# A minibinder against a Polaribacter GyrI-like protein

The binder covers a surface of the GyrI-like domain-containing protein from Polaribacter where helices, strands and loops meet. Methionines and aromatic residues lie there alongside acidic and other polar side chains.

Target sequence: MKTNTVVKQVETLALAAISYKGKMDAIGAVYDRLVQWAAPKGLINEDTKMVTIYHDSPKTTDSSSLRISACIVLNKPISVEGEITQKTLESTKCLVSSLEITPMQFQQAWEASFAWMLKNGYQKSTIAPFEIYYNNAQEHPENKFIVDLCIPIL

Starting binder, 63 residues: NKAKEKIRKILKDESLSFEEKIKKIKEIVKNNPDITLEDAFMLILEHWGDFPAFQSFLSWLLF

All structures and outcomes here come from computation, not measurement. Each mutant is one substitution in the template, the best design so far, and only a substitution that improves on it is carried forward.

## Binder helix 4

S59H puts histidine in place of a serine whose contacts are unknown, because the starting design cannot be placed reliably on the target. The substitution presumably makes the predicted binding inferior to the template's. The mutant's placement is also uncertain, so contacts offer no explanation.

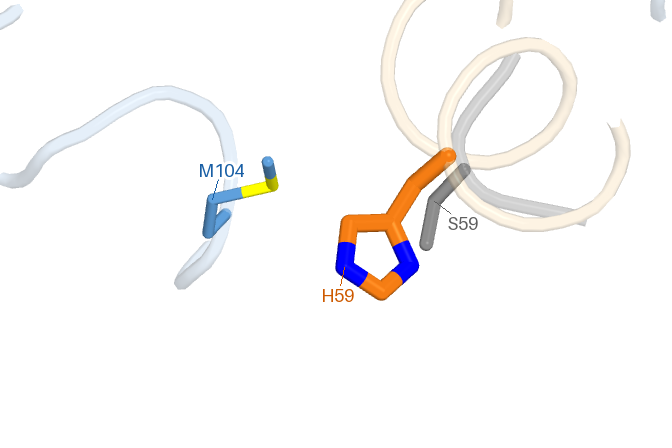
S59H near target M104, with the old binder laid onto the new pose, the old side chain gray, the new one orange and target residues blue. Here and below, any dashes link polar atoms that lie close in one sampled model; a bond that most other predictions lack is treated as absent in the text.

F54Y adds a hydroxyl to a ring that likewise has no assigned partner. With it installed, the design is expected to prove an inferior binder. No dependable binding mode emerges, and the cause stays open.

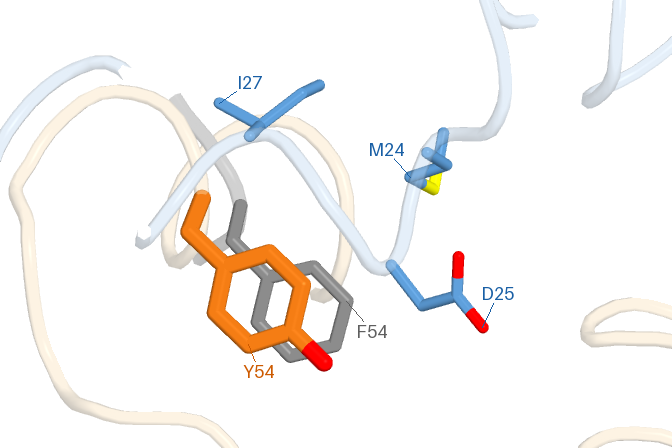
F54Y with target M24, D25 and I27.

P52F exchanges the proline at the start of helix 4, its contacts also unknown, for a large aromatic residue. Predicted binding deteriorates. The complex remains too uncertain to show why.

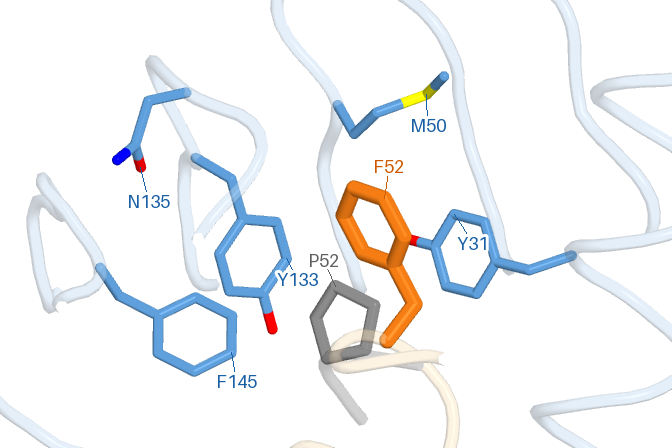
P52F with target Y31, Y133 and F145.

F57L replaces a phenylalanine of undefined contacts with the smaller leucine. The modelled interface is plausibly far more stable, and this mutant becomes the template. The binder now takes a defined position, with L57 against target M24, Y54, P58 and L66. Leucine probably fits a hydrophobic recess that cannot easily hold a rigid ring.

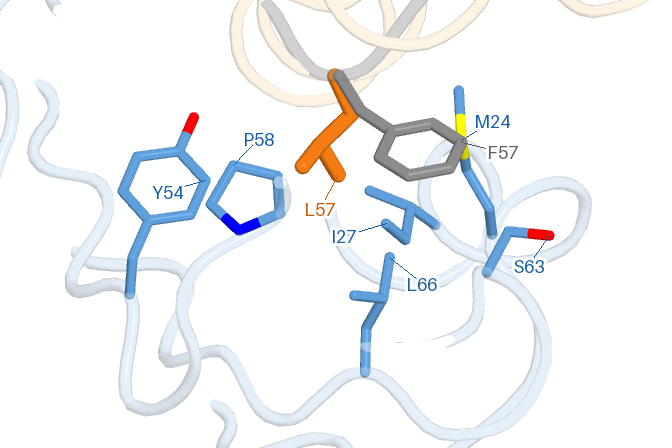
F57L with target M24, Y54, P58 and L66.

## Along the target loop from P58 to S64

E19S shortens a glutamate in binder helix 2 that hydrogen bonds to target S63 and lies near the like charge of target D62. In the prediction, the mutant seems to bind far less strongly than the template. It has no reliable placement, which suggests that glutamate's reach and hydrogen bond outweigh any repulsion. Serine may also support the helix less well.

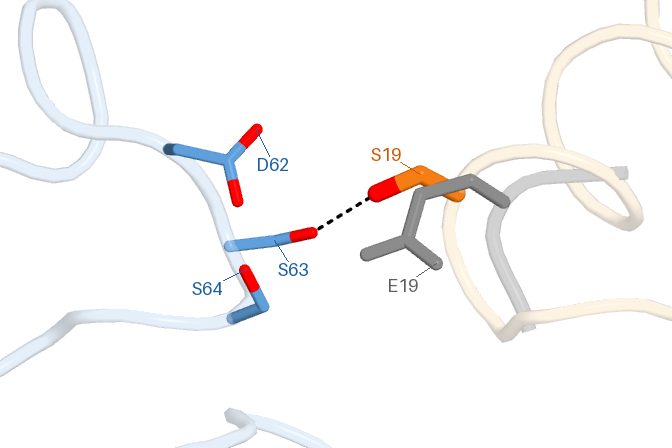
E19S with target D62, S63 and S64.

W60M removes a helix 4 tryptophan that spans target P58 and K59 in the loop and Q107, W110 and E111 in a helix. The mutant is predicted to be much the weaker binder. Its position becomes uncertain, probably because a slender methionine cannot bridge the two surfaces as the broad indole does.

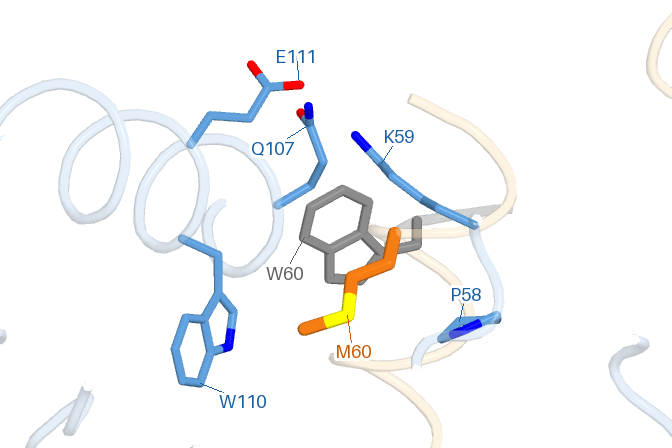
W60M with target P58, K59, Q107, W110 and E111.

## Near target M24, Q138 and M104

F54V puts valine in helix 4 where the template's phenylalanine now rests on target M24. This presumably leaves the binder far inferior in predicted binding. The model no longer settles on a complex. Valine may be too short to reach the methionine, and it suits helices poorly. Since tyrosine also fares worse in the starting background, size alone is unlikely to be enough.

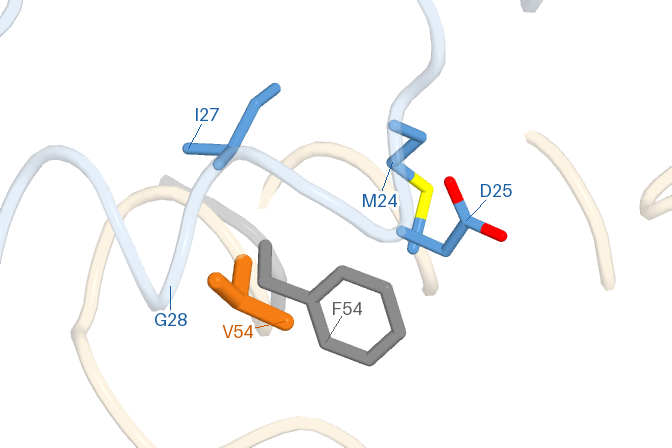
F54V with target M24, D25, I27 and G28.

D50Y changes a binder loop aspartate that both touches and hydrogen bonds to target Q138. With tyrosine installed, the design is expected to be a superior binder, and it becomes the template, retaining L57. Y50 still lies against Q138, without the hydrogen bond. A broad neutral ring may cover the glutamine better, at a lower cost in shed water than a carboxylate.

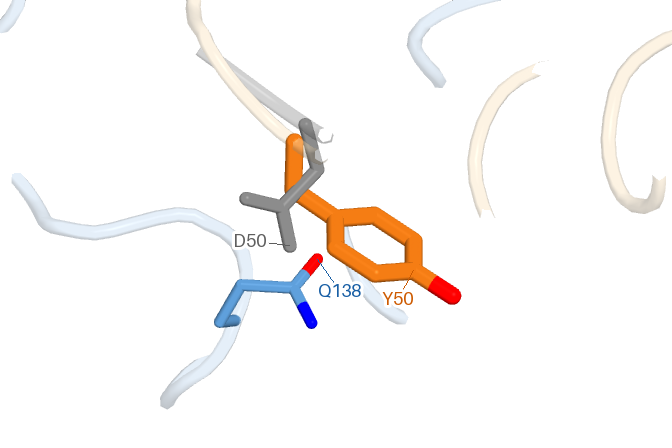
D50Y with target Q138.

L58M swaps a helix 4 leucine that contacts target M24 for an unbranched residue of similar size. Computed binding deteriorates sharply. No trustworthy contacts remain to explain so large an effect, though flexible methionine may hold the local packing less firmly.

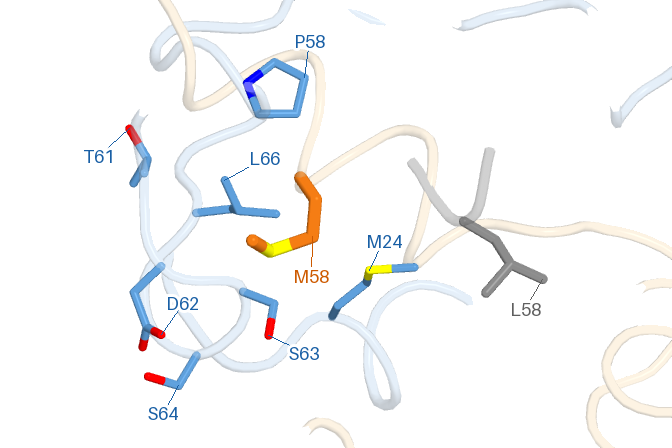
L58M laid onto the earlier design's pose, with target M24, P58, S63 and L66.

E38Y introduces a ring in binder helix 3, where glutamate leans on target M104. The modelled interface is plausibly less stable. Y38 touches the same methionine, so the contacts do not account for the decline.

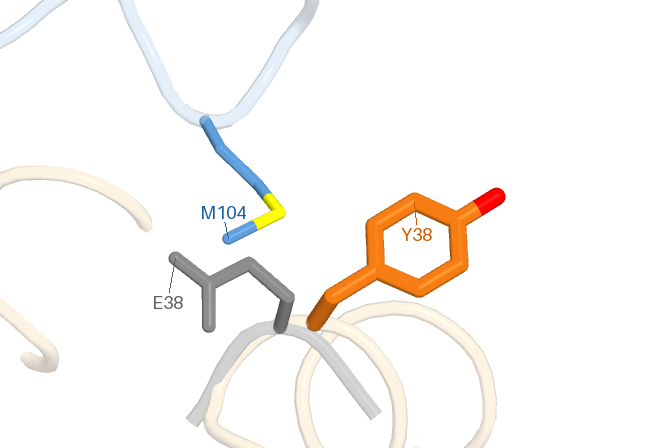
E38Y with target M104.

## The target strands and neighbouring Y31

L57Q places an amide where the helix 4 leucine meets target M24, Y54, P58 and L66. The mutant seems, by prediction, to bind less strongly than the template. Q57 keeps M24 and Y54 but loses P58 and L66. Elsewhere, binder F18 gains a contact with target S63, and binder E19 a hydrogen bond to the backbone of target S64, yet these do not compensate. Taken with phenylalanine, this suggests that the site needs both moderate size and nonpolar character.

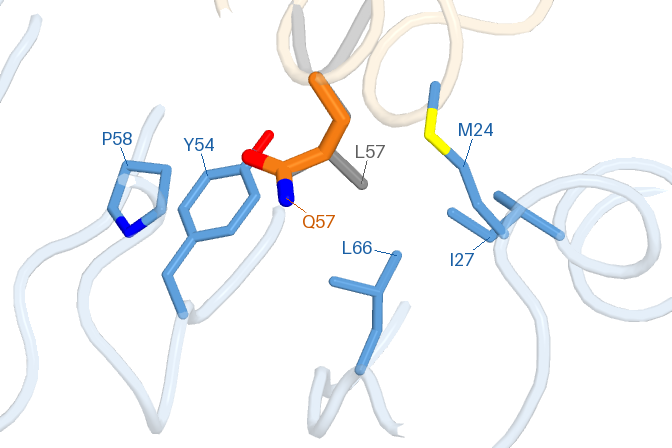
L57Q with target M24, Y54, P58 and L66.

S56R replaces a helix 4 serine that hydrogen bonds to target Y54 and E131 and sits against target F106. The mutant is computed to be by far the weaker binder. It cannot be positioned with confidence. Although arginine could in principle pair with E131, it is probably too bulky for a site that suits a small hydroxyl.

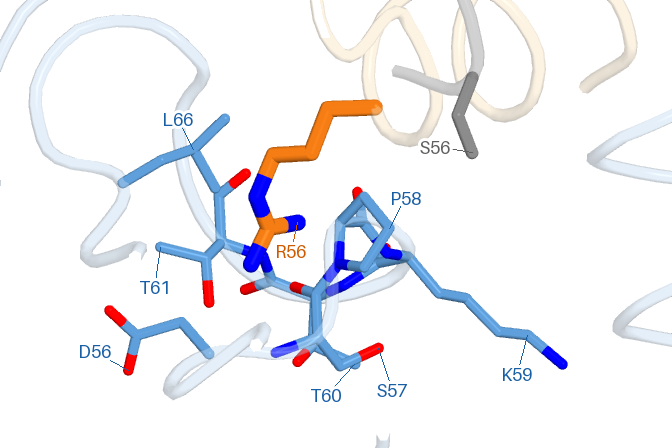
S56R laid onto the earlier design's pose, with target D56, P58, K59 and L66.

F51S removes a binder loop ring that lies across target G28, Y31 and D32. In predicted binding, this presumably makes the design superior, and S51 joins Y50 and L57 in the template. The serine touches only Y31. The ring may have crowded the target helix or kept water from acidic D32, so wider contact need not mean a better fit.

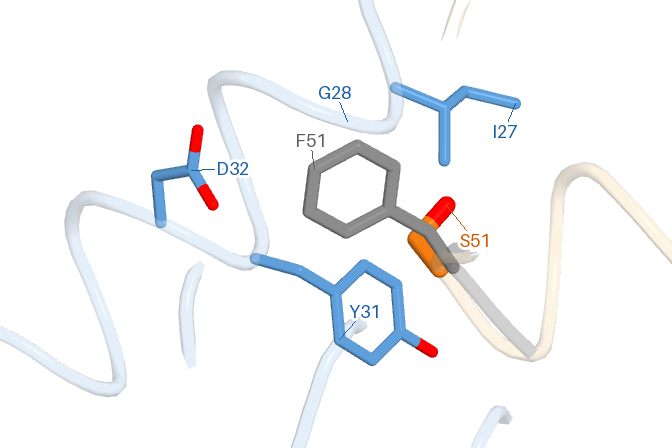
F51S with target G28, Y31 and D32.

A53G deletes a helix 4 methyl group that nestles against target Y31 and T52. With glycine installed, the design is expected to prove a far inferior binder. Those contacts give way to a hydrogen bond from the G53 backbone to target Y133. Binder F54 picks up target D25 and I27, while binder L61 leaves target S63. The methyl likely helps seat the helix, which glycine may also loosen.

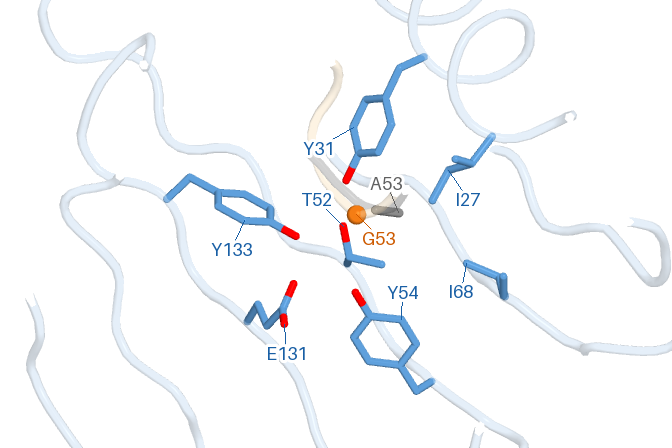
A53G with target Y31, T52 and Y133.

## Binder helix 3 at target P103 and M104

F41K puts a positive charge where the binder's phenylalanine covers target P103 and M104. Predicted binding deteriorates greatly. The binding mode becomes undefined, probably because lysine is a poor substitute for a flat ring on this nonpolar patch.

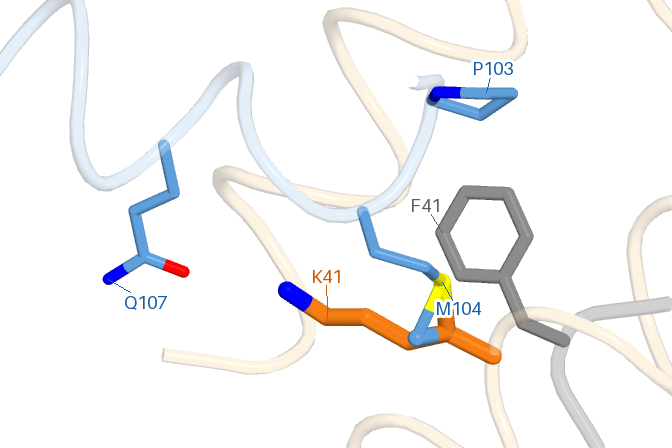
F41K with target P103, M104 and Q107.

F41D replaces the same ring on target P103 and M104 with a short, negative side chain. The modelled interface is plausibly far less stable. Again no reliable complex results. As both charges fare badly, the likely cause is lost hydrophobic packing, whatever the sign of the charge.

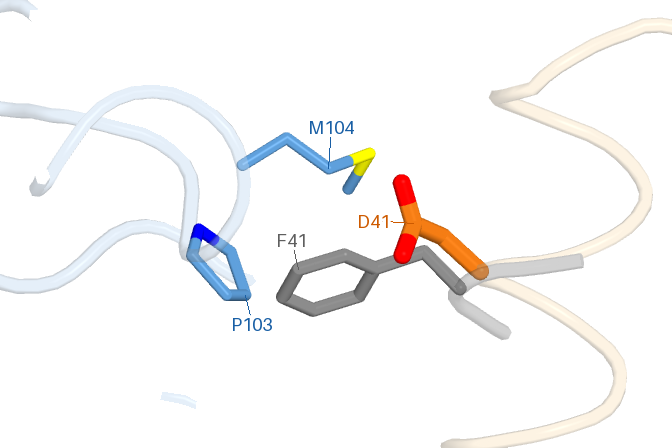
F41D laid onto the earlier design's pose, with target P103 and M104.

## The whole interface

The best design combines D50Y, F51S and F57L. It ranks far above the start, and its interface is predicted with confidence.

Final sequence: NKAKEKIRKILKDESLSFEEKIKKIKEIVKNNPDITLEDAFMLILEHWGYSPAFQSLLSWLLF

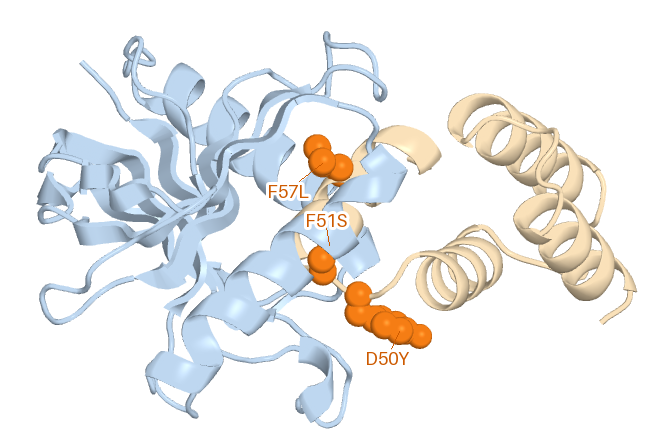
The final complex, with the target pale blue, the binder pale orange and the side chains changed by D50Y, F51S and F57L as orange spheres.

The predictions favor an interface carried by binder helix 4, with side chains closely matched to their sites. Leucine at binder position 57 suits the recess formed by target M24, Y54, P58 and L66 better than phenylalanine or glutamine. Binder F54 and L58 cover target M24, and the large ring of binder W60 bridges the target's P58 loop and W110 helix. Toward the target strands, small residues are preferred: alanine at binder position 53, and at 56 a serine that hydrogen bonds to target E131.

Outside that helix, the predictions favor a hydrophobic ring at binder position 41 over target P103 and M104, and glutamates at binder positions 19 and 38. In the binder loop, they prefer tyrosine at 50 beside target Q138 and a small polar residue at 51 beside target Y31.

On the binder, they argue against charge at 41, glycine at 53, and bulky replacements for P52, S56 or S59, although the evidence at 52 and 59 comes only from uncertain complexes. Even conservative exchanges near target M24, such as L58M, can carry a large predicted cost.